Researcher: The target is a lipocalin-like domain-containing protein from Alistipes, possibly just one domain of it. Its site combines a largely hydrophobic patch of strands with the neighbouring loops.

The target sequence is: MNNIKSLIAALAFAGLTACADNSPKTFSGFITDASMNTVTVRALTDESTCTFATTAVDKSDANGLLLGAPVTVDYTGKLKDGAAATKIATDPTYAEAVGKWTMPDPIAPEGVMGVEIMVEGAARSINMATLVYTSWELQGEADKILLKGQSLGNGQTIDFTQTGMIAKTADGNYTLTIEGTGTVYTKARQ

The starting minibinder is: LTSSDLSEEDKRELRNAIVIAIFLLNIGDKENARTDIQKIESFPEEIREQIKPILDDLRARLRQ

In silico complex, binder last:
């Protein structure tokens, strides 16, 4: 399921008009591939794709061009593969979320437990067999994500959804707080 | 806390019981949470003392 609502406002018209020489156009969707000099985006609304050249692009809001990230590409000229991007902006909460989120293992404090949030909506638990994260998604609100999974135990399986709140720490790292539970993870450094 | 007094299997069992008990209490399922808290209570006193802050919180929340 996609979480790109906040980025698709301009998409409806990006592929429908002839080029205007002096007006930037936008193409919005999800990153499906990225290289040193290109980004490929699939549109949410019609699943069309375009590969943009990124050699002279404003990357100040690009956040590393992660696969599956909601993205808006500004470009000029005709919409076709090879179009020159002038700016790329991705959802900053997506980049904040991707990573390993841990807390000390209460039984073996030199170890950790938690959740790994991965590109393209994937998630998995770290060192927990009875609380099994399976997926995540953006909510369209800054610093909020949904986490989904299954609780396994006592002869039952309980599907769950949790809201995670991401906050930046004073030392430039991040915490993920599971709303309503008091559980707080810290982002593992890579 | 020390890891030297428990097998790896017992550490997993205890960790998993703590994790699920917290989850079940958070969604209001005290009956199933009690089962996992009883597993924790079956561990030796030395181990229960090492996790006392967590276990005391579970006990208190179960009584609410």
């Amino acid at each position: 399921m996609n979480n790109i609502k906040s980025l698709i406002a301009a998409l409806a018209f990006a592929g429908l008009t002839a080029c205007a020489d002096n007006s930037p156009k936008t193409f919005s969707g999800f990153i499906t591939d990225a290289s040193m000099n290109t980004v490929t985006v699939r549109a949410l609304t019609d699943e069309s794709t375009c590969t943009f050249a990124t050699t002279a692009v404003d990357k100040s809001d690009a956040n590393g061009l992660l696969l599956g990230a909601p993205v808006t590409v500004d470009y000029t000229g005709k919409l076709k593969d090879g179009a020159a991007a002038t700016k790329i902006a991705t959802d900053p909460t997506y980049a904040e979320a991707v990573g390993k989120w841990t807390m000390p293992d209460p039984i073996a404090p030199e170890g950790v437990m938690g959740v790994e949030i991965m590109v393209e909506g994937a998630a998995r638990s770290i060192n927990m067999a009875t609380l099994v994260y399976t997926s995540w998604e953006l909510q369209g609100e800054a610093d909020k994500i949904l986490l989904k999974g299954q609780s396994l135990g006592n002869g039952q399986t309980i599907d769950f959804t949790q809201t995670g709140m991401i906050a930046k720490t004073a030392d430039g790292n991040y915490t993920l707080t599971i709303e309503g539970t008091g559980t707080v993870y810290t982002k593992a450094r890579q | 806390l020390t890891s030297s007094d428990l097998s790896e299997e017992d550490k997993r069992e205890l960790r998993n019981a703590i994790v699920i008990a917290i989850f079940l209490l958070n969604i209001g399922d005290k009956e199933n949470a009690r089962t996992d808290i009883q597993k924790i209570e079956s561990f030796p006193e030395e181990i229960r003392e090492q996790i006392k802050p967590i276990l005391d919180d579970l006990r208190a929340r179960l009584r609410q």

Modeller: Every structure and binding effect we discuss is predicted by computation, not measured. The binder has 64 residues, so any number above 100 belongs to the target. Helix 1 makes most of the contacts, while helix 2 meets the loop carrying Asn154.

Researcher: In helix 1, Arg15 forms a salt bridge with Asp105, hydrogen-bonds to Asn127 and touches Met113. What does R15Y do?

Modeller: It ranks far worse, and the binder cannot be placed reliably. Losing the positive charge beside Asp105 is a likely cause.

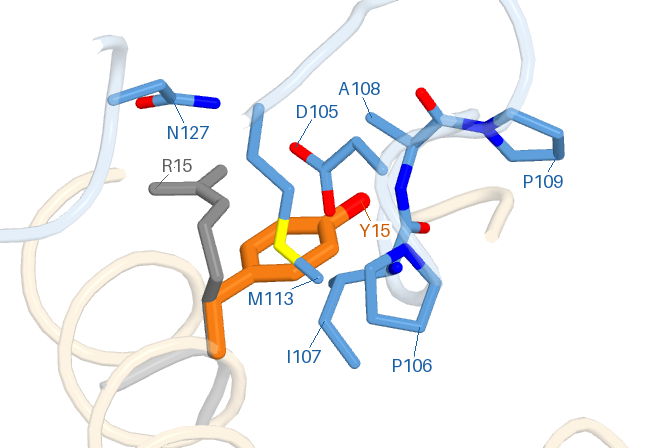
R15Y overlaid on the parent's pose near Asp105, Met113 and Asn127, with the old side chain gray, the new one orange and target residues blue. Dashes in these pictures mark polar contacts in a single prediction; the text follows the consensus of the predictions, so the two can differ.

Researcher: Leu24, also in helix 1, only grazes Asn154 and Ile158. What about L24Y?

Modeller: The modelled interface improves greatly, and this mutant becomes the parent, the design that further mutations build on. Tyr24 hydrogen-bonds to the backbone of Gly153, and Asn32 gains a bond to Asn154. The hydroxyl probably secures a loop that leucine cannot.

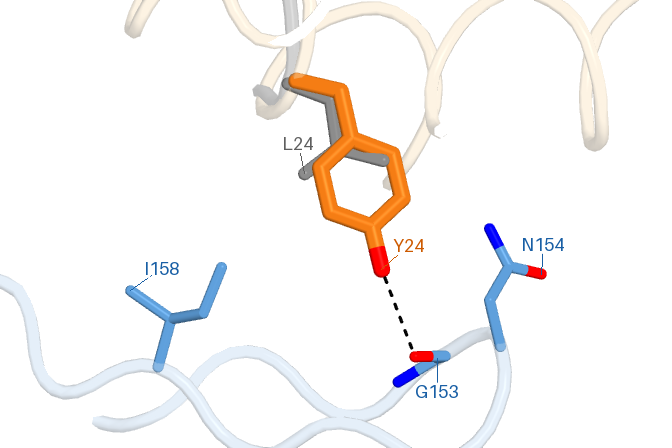
L24Y beside Gly153, Asn154 and Ile158.

Researcher: R15S with I20T changes Asp105's partner and a helix 1 residue lying against Thr130, Ser151 and Leu152. How does that fare?

Modeller: It comes out far behind in the prediction. Ser15 hydrogen-bonds to Asp105 and Thr20 to Thr130, but the salt bridge goes, as does Asn16's hold on Thr130. Either shorter side chain could be responsible.

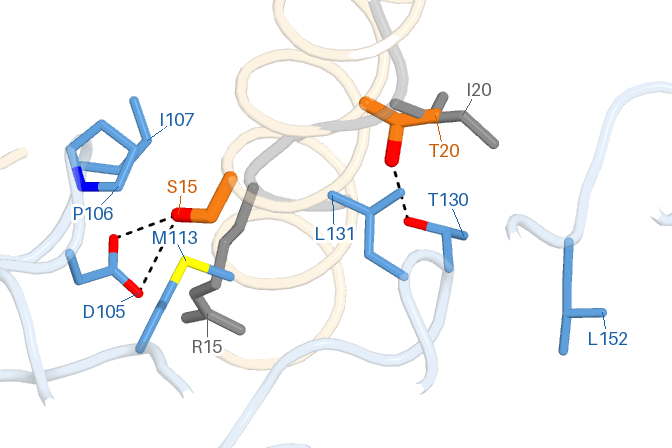
R15S and I20T near Asp105, Met113 and Thr130.

Researcher: Ser3 in the opening loop and Arg12 in helix 1 make no lasting target contact. And S3L with R12E?

Modeller: The pair ranks better and is carried forward. Leu3 rests on Ile107, while Glu12 just brushes Ala129. Covering the hydrophobic Ile107 may help, though the charge reversal could contribute too.

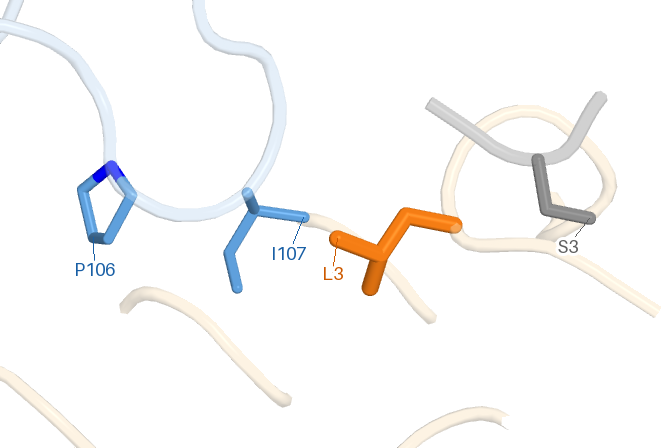
S3L beside Pro106 and Ile107.

Researcher: From helix 1, Lys11 lies against Ile107 and Ile18 skims it. What of K11R with I18L?

Modeller: The ranking hardly moves, so the parent stays. Both new residues contact Ile107, which may already be covered well enough.

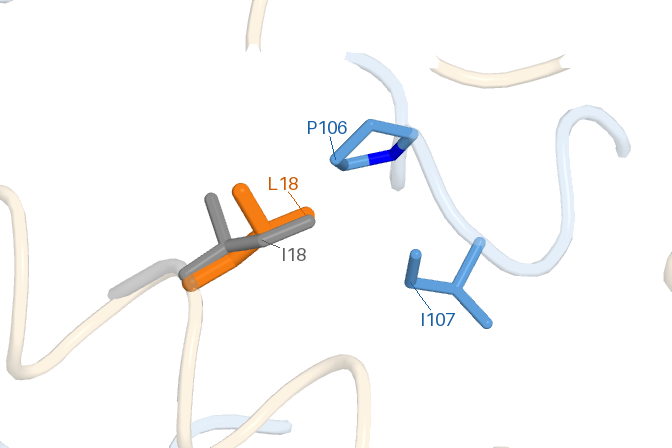
I18L beside Pro106 and Ile107.

Researcher: Leu3 touches Ile107, and Phe23 in helix 1 sits on Leu131, Ser151, Ile158 and Phe160. What happens with L3I and F23I?

Modeller: They are predicted to weaken binding sharply, and no dependable pose emerges. Isoleucine plausibly cannot span the strand patch as a ring does, but L3I may share the blame.

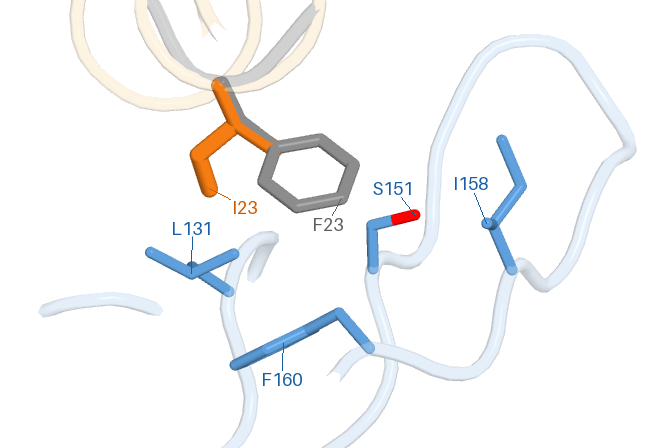
F23I overlaid on the parent's pose near Leu131, Ser151, Ile158 and Phe160.

Researcher: Ile20 contacts Thr130 and Ser151, and Asn26, further along the helix, contacts Thr181. How about I20E with N26S?

Modeller: This mutant is superior by the score and becomes the parent. Glu20 hydrogen-bonds to Thr130, Ser151 and the Leu131 backbone, which suggests that a polar tip suits this hydroxyl-lined spot. Ser26 stays on Thr181, now joined by Ile22 and Arg61, so the gain could come from either mutation.

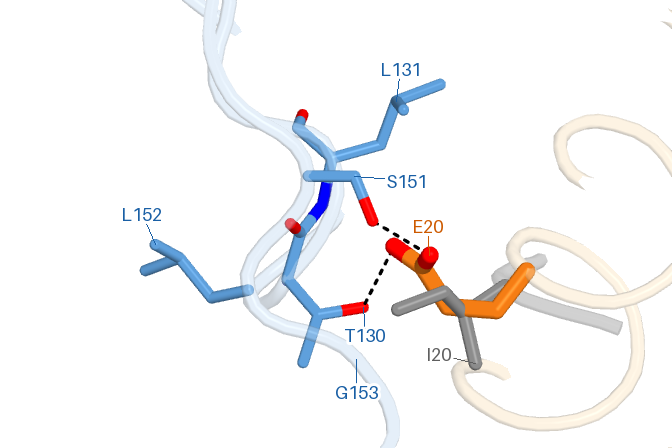
I20E among Thr130, Leu131, Ser151 and Gly153.

Researcher: Arg15 pairs with Asp105, and Arg61 in helix 3 bonds to the Thr181 backbone. What do R15W and R61Y give?

Modeller: The modelled interface deteriorates badly. Trp15 lies against Pro106, Ile107 and Met113 and bonds to the Asn127 backbone, while Tyr61 loses touch with the target. As in the earlier position 15 mutants, the missing salt bridge is the likely cost.

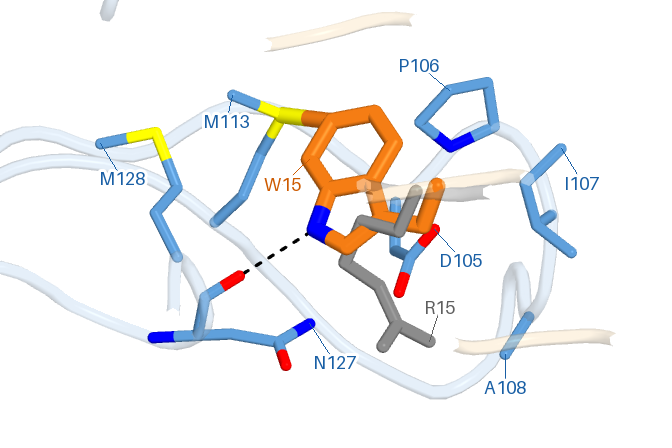
R15W near Asp105, Ile107, Met113 and Asn127.

Researcher: Thr35 in helix 2 touches Asn154, and Gln50 in helix 3 has no steady partner. And T35L with Q50H?

Modeller: They rank about level with the parent and are not kept. Leu35 still touches Asn154 and His50 stays clear, so the threonine hydroxyl seems dispensable.

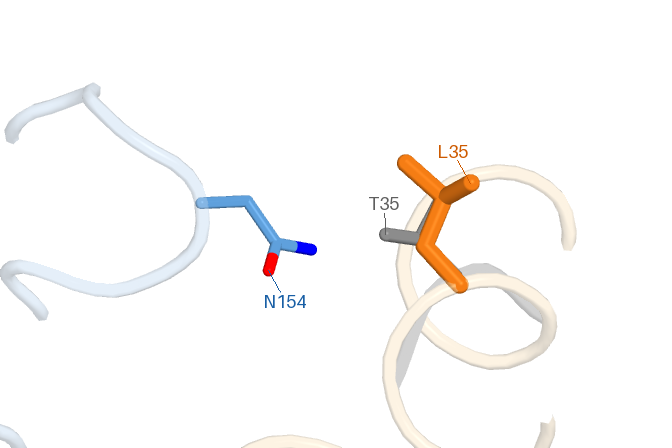
T35L beside Asn154.

Researcher: Glu20 bonds to Thr130, Ser151 and Leu131, and Asn32 in helix 2 to Asn154 and Gln156. What about E20Q with N32D?

Modeller: Predicted binding is essentially unchanged, and the parent stands. Of those bonds, only the one to Leu131 is lost. Shape and hydrogen bonding probably count for more than charge here.

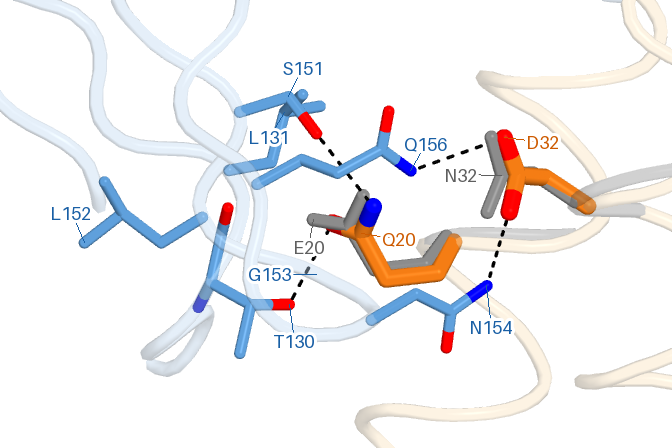
E20Q and N32D near Thr130, Ser151, Asn154 and Gln156.

Researcher: Val19 in helix 1 rests on Met128 and Leu131. How does V19I compare?

Modeller: It comes out about even, so valine stays. The larger side chain also reaches Met113, but Glu20 loses its bond to Leu131, perhaps an equal trade.

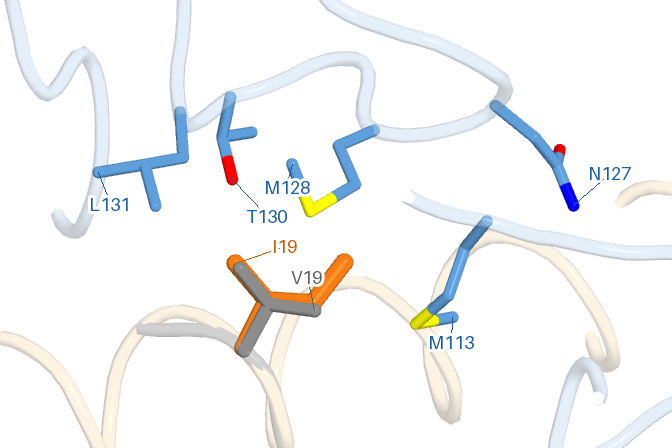
V19I among Met113, Met128 and Leu131.

Researcher: Asp36 in helix 2 hydrogen-bonds to Asn154, and Arg61 to Thr181. What follows from D36N with R61L?

Modeller: The prediction barely shifts, and neither is adopted. Asn36 keeps its bond, while those from positions 39 and 61 disappear and Tyr24 gains one to Gln156. Arg61 thus looks optional, which points to R15W as the main problem in the earlier pair.

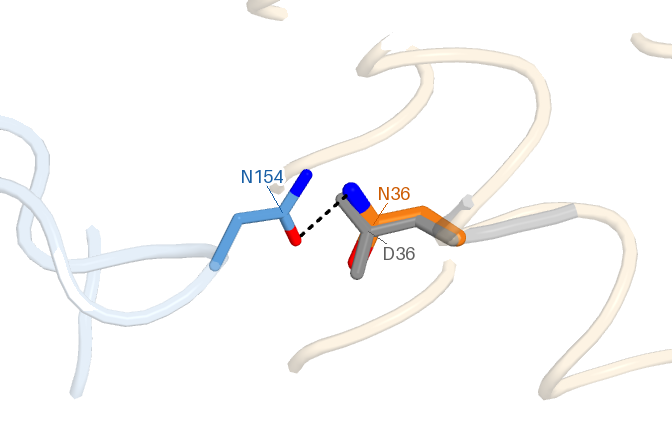
D36N beside Asn154.

Researcher: And K11Y with E20S, where Lys11 meets Ile107 and Glu20 links Thr130, Leu131 and Ser151?

Modeller: That mutant is inferior by the score. Tyr11 still meets Ile107, but Ser20 bonds only to Thr130. Serine is probably too short to span the site, although K11Y is not ruled out.

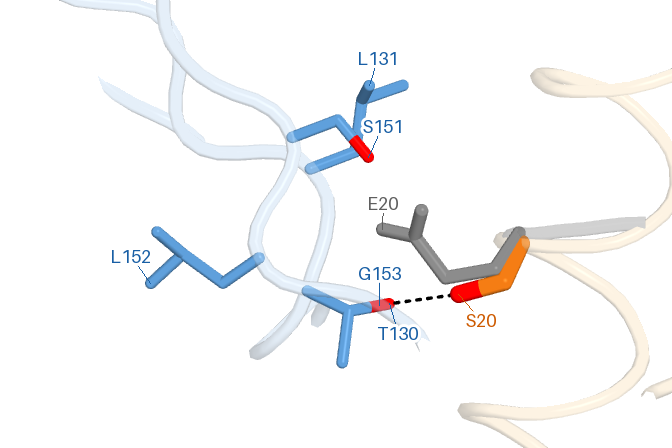
E20S near Thr130, Leu131 and Ser151.

Researcher: Lys39 in helix 2 bonds to Asn154, and Ile54 in helix 3 touches Pro106. What of K39F with I54V?

Modeller: It ranks much the same, leaving the parent in place. Neither new residue holds a target contact, so both positions seem peripheral, though Ile18 may compensate on Pro106 and Ile107. Glu20 also loses its bonds to Ser151 and Leu131, so those alone cannot explain the preferences at position 20.

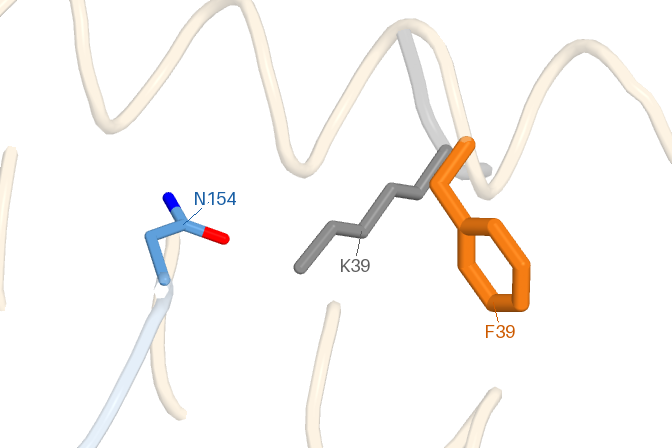
K39F beside Asn154.

Researcher: What does D36Q alone do, given Asp36's bond to Asn154?

Modeller: The modelled interface holds steady, and aspartate is retained. Gln36 also bonds to Asn154, while Lys39 lets go. Various polar groups apparently serve here.

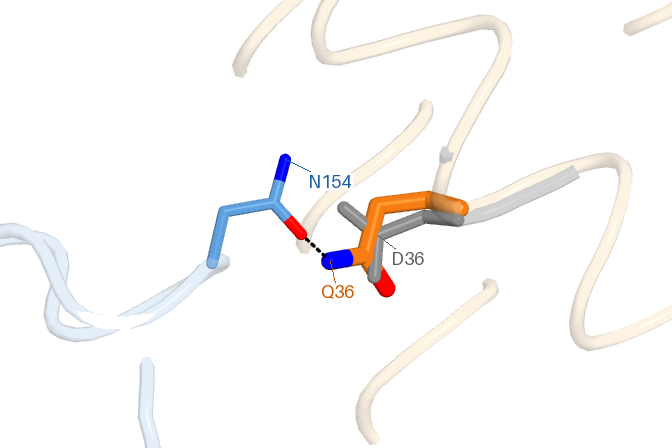
D36Q beside Asn154.

Researcher: Asn16 in helix 1 touches Thr130, and Phe23 covers the strand patch. How do N16S and F23W fare?

Modeller: They roughly tie with the parent, which stays. Ser16 still touches Thr130, and Trp23 covers the same residues as phenylalanine. That fits a patch that favors a broad aromatic face.

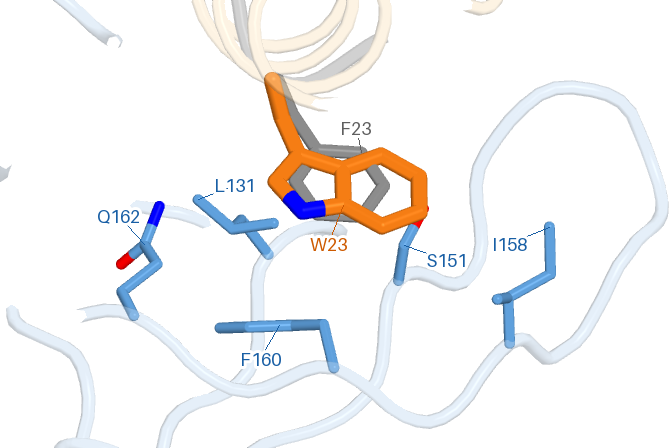
F23W against Leu131, Ser151, Ile158 and Phe160.

Researcher: What about combining E20Q and T35L, at the contacts with Thr130 and Ser151 and with Asn154?

Modeller: There is no real change by the score, so neither is kept. Gln20 bonds to both hydroxyls, Leu35 only grazes Asn154, and Asn32 loses its backbone bond there. Again, position 20 appears not to need a charge.

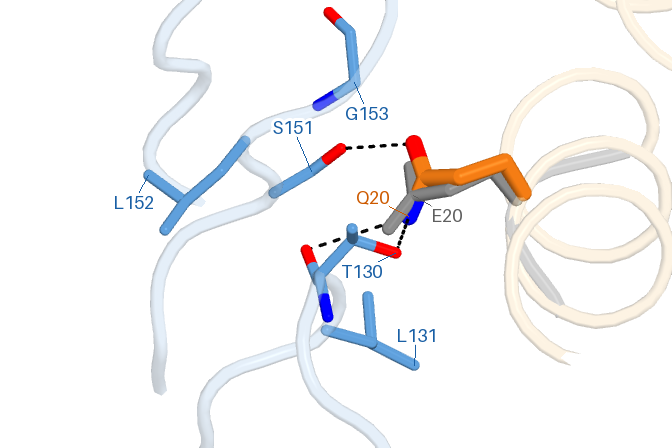
E20Q near Thr130, Ser151 and Gly153.

Researcher: Which design ranks best overall?

Modeller: The one carrying S3L, R12E, I20E, L24Y and N26S. It comes out far ahead of the start, with a confidently predicted interface.

Its sequence is: LTLSDLSEEDKEELRNAIVEAIFYLSIGDKENARTDIQKIESFPEEIREQIKPILDDLRARLRQ

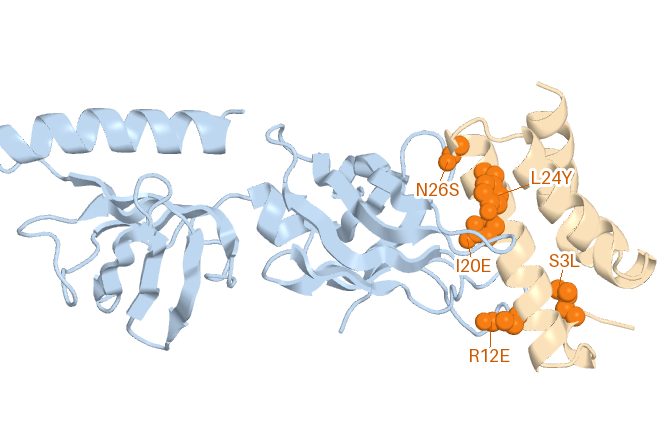
The whole complex, with the target pale blue, the binder pale orange and side chains that differ from the start as orange spheres.

Researcher: So what does this target want from a binder?

Modeller: The predictions favor an interface carried by helix 1: arginine at 15 against Asp105, an aromatic ring at 23 on the strand patch, and tyrosine at 24 reaching the Gly153 backbone, the clearest single gain. They also favor a long polar residue at 20, glutamate or glutamine, and possibly leucine at 3 on Ile107, although the evidence at 3, 20 and 23 comes from paired mutations. Valine or isoleucine serves at 19, and helix 2 tolerates varied residues around Asn154. They argue against trading Arg15 for a neutral side chain, removing the ring at 23, or shortening position 20 to serine or threonine.